The target is ferroxidase from Euplotes crassus.

Target sequence: MLANKRLLLKTLSARSAFFFCSIPSDKDLPMSKYHEISDHFLESLCEQFEAIDQSEIDDVILSQGVLRIDLADEKSTYIINKQSPNKQIWLSSPMSGPYRFDLDLESNKWVGKGEDCILDLLSKELSEWTGEEVQFVYENDLL

Starting binder sequence: MRLRAFQQRWRPEPGIYALLLLIIAEDDPIEPYEMVLEWPSGTTDRATIDPEENLNALFVVDEDGEATARLLDEDGNLIDETTIEVEAP

Predicted complex (target, then binder):
Amino acid sequence: MLANKRLLLKTLSARSAFFFCSIPSDKDLPMSKYHEISDHFLESLCEQFEAIDQSEIDDVILSQGVLRIDLADEKSTYIINKQSPNKQIWLSSPMSGPYRFDLDLESNKWVGKGEDCILDLLSKELSEWTGEEVQFVYENDLL
Amino acid sequence: MRLRAFQQRWRPEPGIYALLLLIIAEDDPIEPYEMVLEWPSGTTDRATIDPEENLNALFVVDEDGEATARLLDEDGNLIDETTIEVEAP
């Protein structure tokens, strides 16, 4: 059944539940705290992308919980946005596709299914894109 | 609650542009919703949004022109609508 060939990908969570760790209950993170942490995360990430050589990045825009990064090859665009109902961060990578990340309350890192954090993924992809070492860091690592 | 649309080159499959539809829900009342995408040709595609599964949908772009995306509630009422100029590779 190939009823809709235009629908590219709806979810990465259709794989096995055996690869999911127990995730923290949404009840343990107040929504106001989620907004505070996620907003600061996106603001910090925006500044870090703005620091990348302008020959590699055309534009960086953060508005209303959506961070858009346009790469200098026309139309390769990262979208990183808040998903408030699930207290997640969504990443749409033009290089590797969509991801969802949960906040790990012990480390204050945004972690996905493979236990990789979003910044490690972005650091790897941007290093490959630019041909130089790019390392994104969490706000807490900046002290 | 708002619906946003972005087109991007989809490098995992060379030669594909993808249209990302995403929901911004600052007040956090989420129910199952339906996204309806009307392409410039008038054909439509649909994606059911389940907050426990997916809040975004990705579509392959194979037409040029103005596409209209609509977010509908469970009763079929329009919650939000946005348009985007799409361009096939």

All structures and effects on binding described here come from computer prediction, not from laboratory measurement.

## Variant 1

How does R9K/E63Q fare against the reference, the best design so far, which here is the starting binder?

It is predicted to fare worse. On the binder's first strand, K9 keeps the arginine's salt bridge to target D73 and its backbone hydrogen bond to target K75. In a binder loop, neutral Q63 gives up the salt bridge to target R6. That lost charge pair may be the cost, though the swaps are not tested separately.

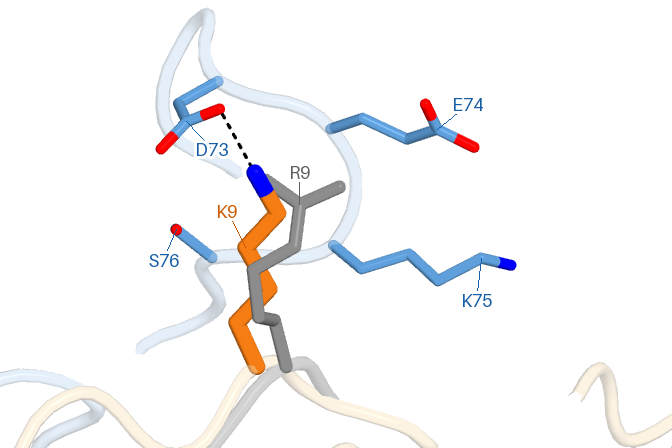
R9K is shown near target D73 and K75, with the old side chain gray, the new one orange and target residues blue. Dashes in these pictures mark polar contacts in a single prediction; a bond that most other predictions lack is treated as absent in the text.

## Variant 2

How does binding shift, if at all, with F6L/W10D?

Predicted binding drops sharply, and the model cannot place the binder confidently. In the reference, binder F6 lies against target R68 and I79, while the loop residue W10 covers target L8, G97 and P98. Removing both aromatics, one for a small charged group, probably sacrifices too much nonpolar surface.

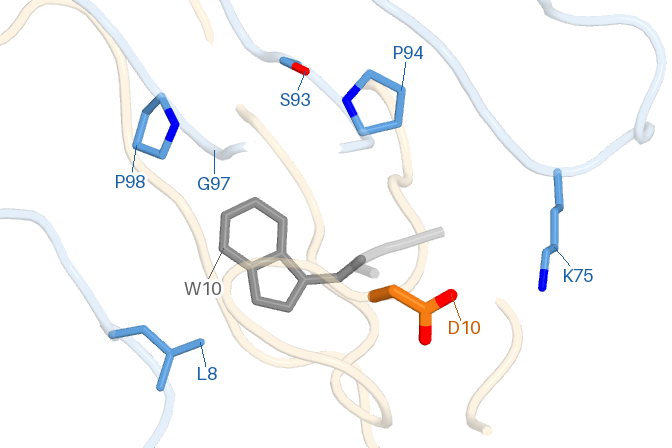
W10D is shown with target L8, G97 and P98.

## Variant 3

If the binder carried F6I/Q8Y/E63W, would it hold the target more firmly?

No, the prediction is a far weaker hold, with no reliable pose. The swaps remove the F6 ring, the Q8 amide that hydrogen-bonds to target S92, and the E63 charge that pairs with target R6. Any of these could matter.

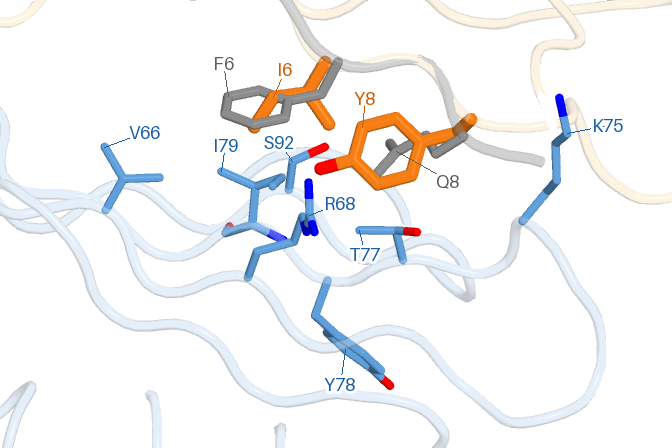
Q8Y and F6I are laid onto the earlier design's pose, near target R68, I79 and S92.

## Variant 4

Would you expect V60I/D62F to help the binder engage the target?

No, it is predicted to hinder engagement severely, leaving the pose uncertain. Binder V60, on the fifth strand, touches target R6 and L8, and nearby D62 forms a salt bridge with that arginine. The added bulk may crowd this spot, or the lost charge may hurt.

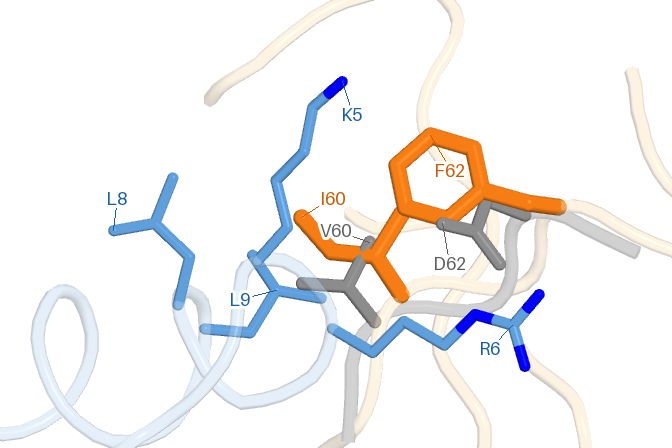
V60I and D62F are shown with target R6 and L8.

## Variant 5

How does Q7L/I16A/A18I compare with the reference?

It does better in the prediction and becomes the new reference. Binder Q7 only grazes target K75 and T77, whereas L7 settles against K75, plausibly along the lysine's nonpolar stem. Neighboring binder Q8 gains a hydrogen bond to the backbone of target S92, although some contacts with target R6 and L8 fade. Neither A16 nor I18 touches the target steadily here, but they could contribute indirectly.

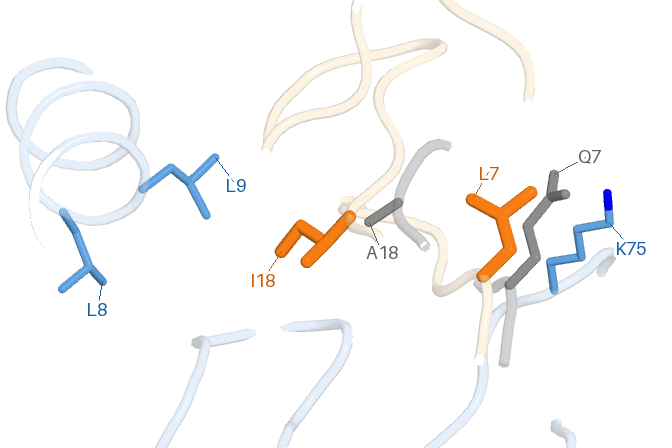
Q7L and A18I are shown with target L8, L9 and K75.

## Variant 6

Which way does binding move with R9Y/E52A/N56T?

It moves far downward in the model, and the pose shifts. Binder Y9 loses the salt bridge to target D73 and the backbone bond to target K75. In a binder loop, A52 loses its backbone bond to target N86, while T56 stays against target W90 and trades target N81 for Q83 as its hydrogen-bond partner. Losing the anchor at position 9 is a plausible contributor.

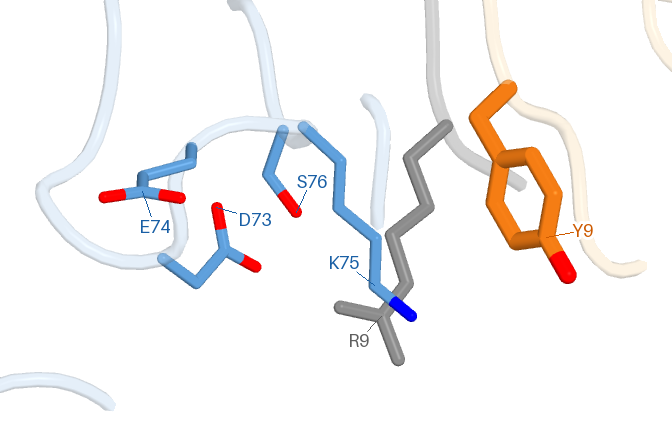
R9Y is shown with target D73, K75 and S76.

## Variant 7

Would L7D/W10H/E53W give a firmer hold?

No, the expected hold is much weaker, and no trustworthy pose emerges. Binder L7 and W10 provide nonpolar contact with target K75 and the P94 to G97 stretch, and their replacements are smaller or charged. Aspartate might seem to suit a lysine, but it does not rescue this combination. Tryptophan also adds bulk where the binder's E53 backbone bonds to target N86 and R100.

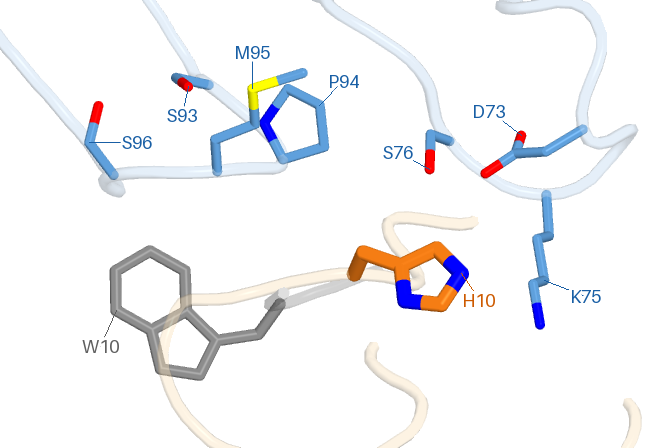
W10H is shown with target P94, M95 and S96.

## Variant 8

Should L37V/E52P help engagement?

Yes, it is predicted to help, and both swaps are carried forward. Binder P52 keeps the backbone hydrogen bond to target N86 and adds close contact with target I23, P85 and N86. Its ring may fill this spot while stiffening the loop. Binder D28 also comes to rest against target S84 and P85. Position 37, on the third strand, has no lasting target contact before or after.

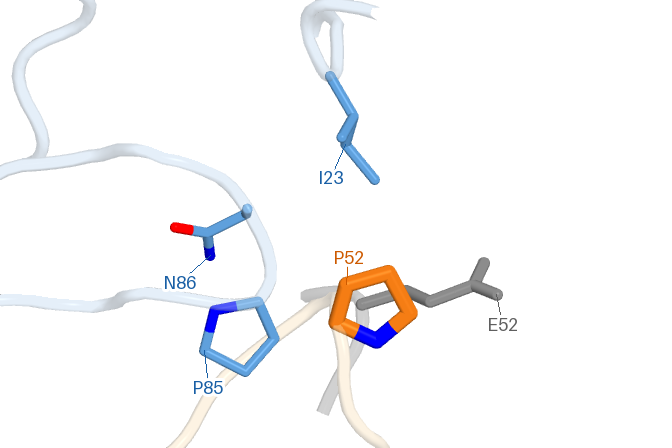
E52P is shown with target I23, P85 and N86.

## Variant 9

How does F6L/L20H fare against the reference?

It fares far worse in the model, with a displaced pose. Binder F6 spans target V66, R68 and I79, but leucine reaches only I79. On the second strand, H20 still meets target I79 and adds W90, yet brings a polar ring to a largely nonpolar patch. Either change could loosen the fit against the target's strands.

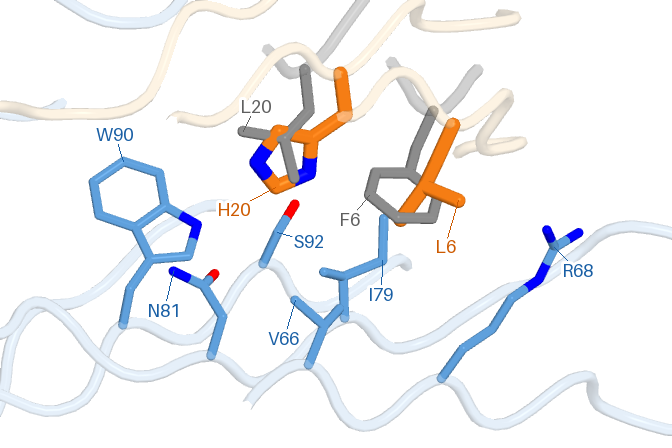
L20H and F6L are shown with target V66, R68, I79 and W90.

## Variant 10

Does binding shift with R4M/Q8H?

Yes, it is predicted to fall steeply. Binder H8 keeps a hydrogen bond to target S92 but loses glutamine's bonds to the backbone of target T77 and S92, perhaps because a ring cannot match the flexible amide's geometry. Binder R9 also loses its salt bridge to target D73. Position 4 gives up only a marginal contact with target Q64.

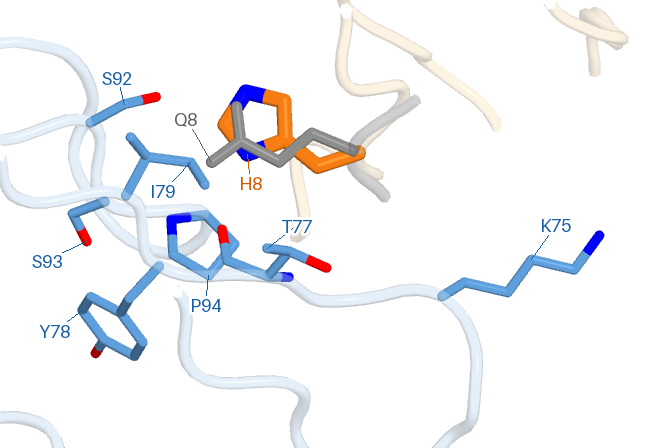
Q8H is shown with target T77, S92 and P94.

## Variant 11

With Q8L/R11M, would the binder grip more tightly?

No, the modelled grip is looser, and the pose moves. Binder L8 touches target S92, but its side chain cannot hydrogen-bond. In the following loop, R11 forms a salt bridge with target D73, bonds to target S76 and the P94 backbone, and lies against target M95 and W129. M11 keeps none of this, suggesting that nonpolar side chains are poor substitutes in this polar network.

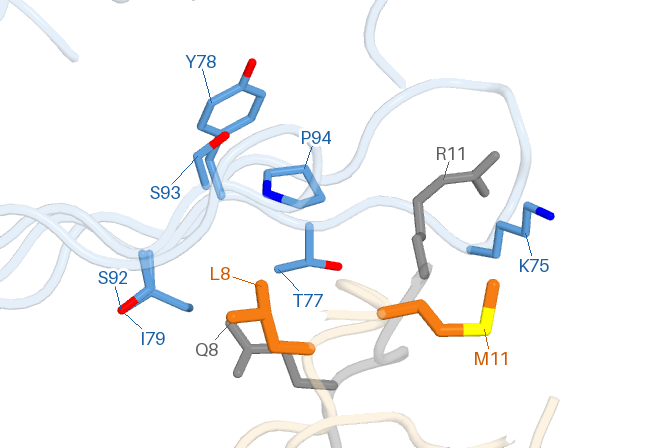
Q8L and R11M are shown with target T77, S92 and P94.

## Variant 12

Would you expect R9N/R11F/Y17W to aid engagement?

No, the prediction is a large setback, with a shifted pose. Neither binder N9 nor F11 can form a salt bridge with target D73, a likely source of the damage. F11 does retain the backbone bond to target P94 and contact with M95. On the second strand, W17 leans on target K75 as the tyrosine does.

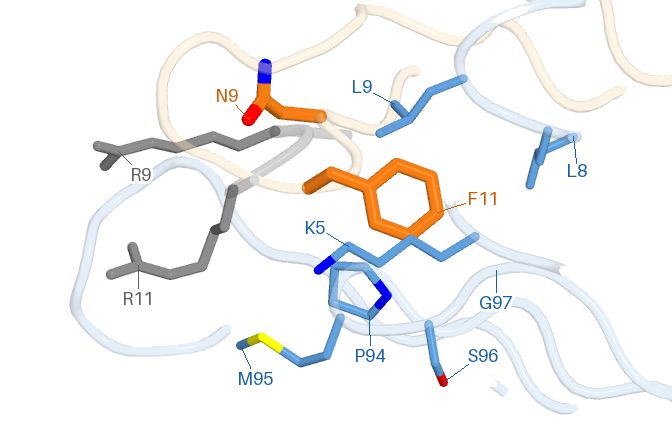
R11F and R9N are shown with target P94, M95 and S96.

## Variant 13

How does R11K/L55P/L58Y measure up to the reference?

It is predicted to do far worse, and the binder sits differently. Binder K11 preserves the salt bridge to target D73 but loses target S76 and W129. Binder P55 leaves target Q83 and P85 for F19, while Y58 abandons target L12, W90 and P98 for F18, F20 and S92. The new contacts apparently do not repay the loss of the leucines' fit and the arginine's reach.

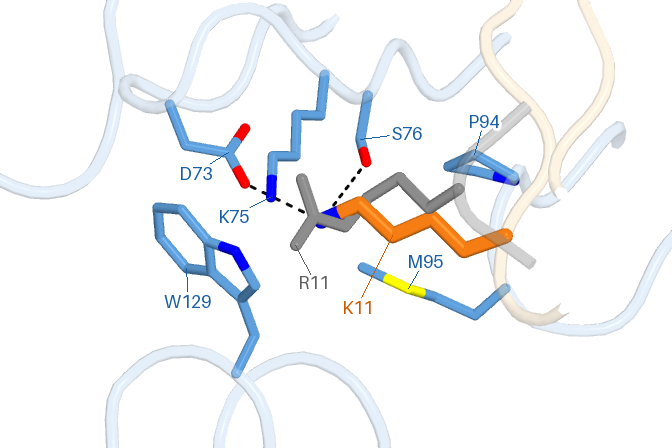
R11K is shown with target D73, S76, M95 and W129.

## Variant 14

What happens to binding with A25D/D62N?

It shifts upward in the prediction, making this variant the reference. Binder position 25, in a loop, has no steady target contact with either side chain. N62 gives up the salt bridge that D62 now makes with target K5 and only brushes that lysine. The contacts do not explain the gain, though the bridge appears dispensable.

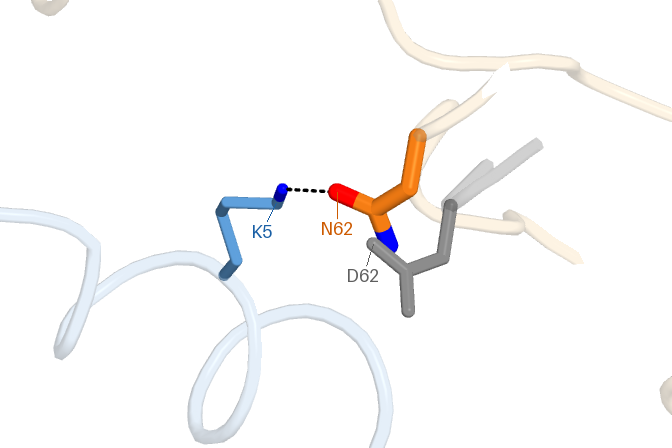
D62N is shown with target K5.

## Variant 15

Would the binder hold on more firmly with W10L/E13I/I24M?

No, much less firmly, according to the model. Binder W10 covers target P94, S96 and G97, whereas leucine just skims target S93 and P94. Every variant replacing this tryptophan does badly, so its broad ring probably matters. Binder M24 adds target V66 to its Q64 contact, but binder F6 and L22 lose V66. Position 13 makes no steady contact either way.

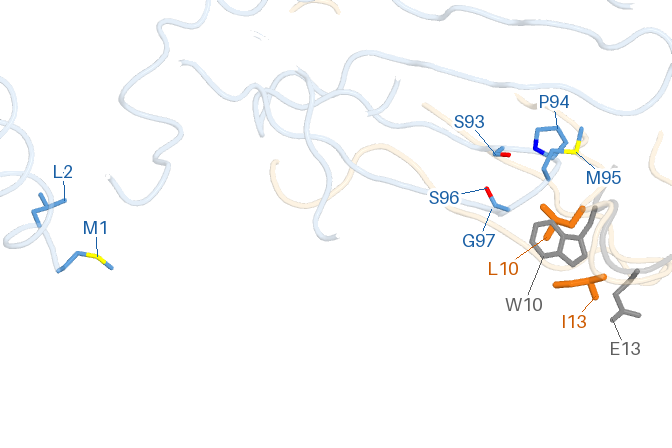
W10L and E13I are shown with target S93, P94, S96 and G97.

## Variant 16

Is R4H/L20Y/E53D likely to help engagement?

No, it is expected to hinder it greatly. Binder Y20 keeps target I79 and gains S92 and a hydrogen bond to N81, but loses W90. As with histidine, a ring may fit here less well than leucine. Binder D53 loses the backbone bond to target R100, and position 4 remains marginal.

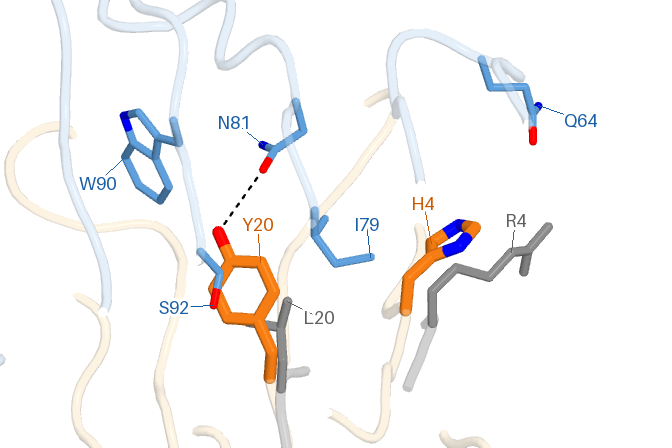
L20Y and R4H are shown with target Q64, I79, N81 and W90.

## Variant 17

How does L22I/I24D/E53W fare?

Its predicted binding is far worse, and the pose shifts. On the second strand, binder I22 retains target V66 and N81, but charged D24 all but loses target Q64. Binder W53 rests on target P85 and N86 without the backbone bond to R100. These losses may unseat the binder, since its W10 and R11 also lose some contact.

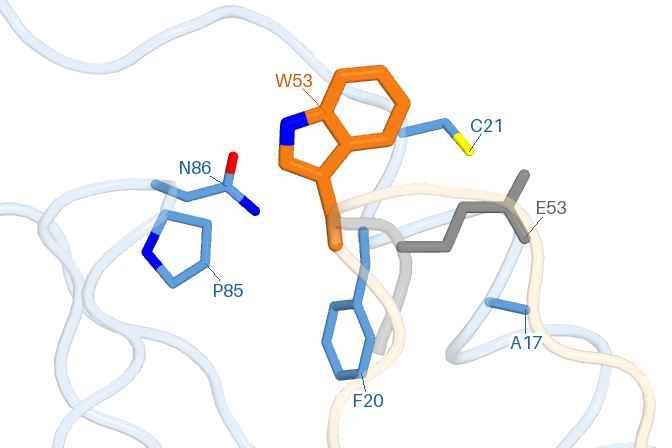
E53W is shown with target F20, P85 and N86.

## Variant 18

Does T44V/E74A shift binding?

Yes, predicted binding goes down, and the binder adopts a different pose. Neither position 44, on the binder's fourth strand, nor position 74, in a binder loop, touches the target steadily before or after. The contacts offer no explanation.

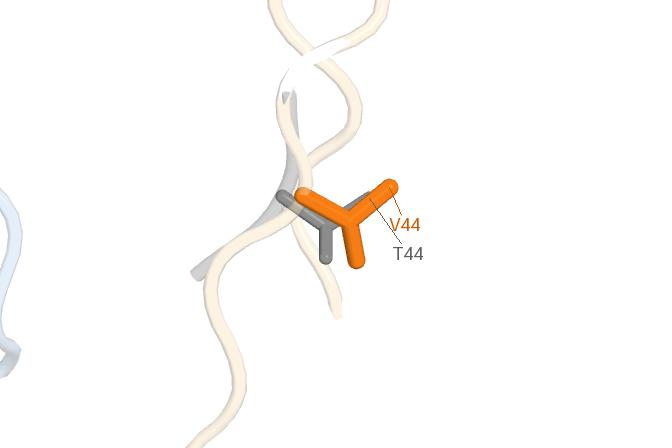
T44V is shown with the old binder laid onto the new pose and no target residue close enough to draw.

## The resulting design

The best design is variant 14, which accumulates Q7L/I16A/A18I, L37V/E52P and A25D/D62N. It is predicted to bind far better than the starting binder, with a confidently modelled interface.

Final binder sequence: MRLRAFLQRWRPEPGAYILLLLIIDEDDPIEPYEMVVEWPSGTTDRATIDPPENLNALFVVNEDGEATARLLDEDGNLIDETTIEVEAP

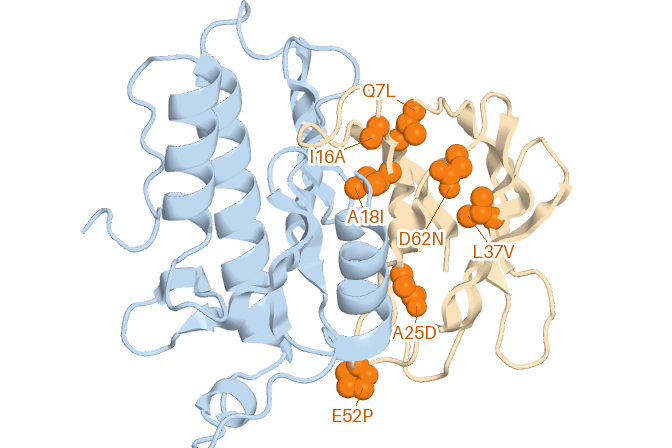
The final complex shows the target in pale blue, the binder in pale orange and side chains that differ from the start as orange spheres.

## What this target wants

The predictions favor a binder anchored by its first strand and the following loop. That means an aromatic F6 over target V66, R68 and I79, a nonpolar L7 against target K75, and a Q8 amide bonding to target T77 and S92. They also favor the broad W10 ring beside target P94 to G97, flanked by R9 and R11, both paired with target D73.

Elsewhere, the modelled interface prefers aliphatic side chains at binder 20, 22 and 24 across the target's strands, and leucines at 55 and 58 against target P85 and W90 respectively. Binder P52 suits target P85 and N86, with E53 holding its backbone toward target R100 and N56 bonding to target N81 and Q83. A salt bridge from binder 62 seems unnecessary.

The predictions argue against shrinking F6 or W10, replacing Q8, neutralizing R9 or R11, or putting rings at 20, 53 or 58. Because every variant combines swaps, these preferences are inferences, firmest where different variants point the same way.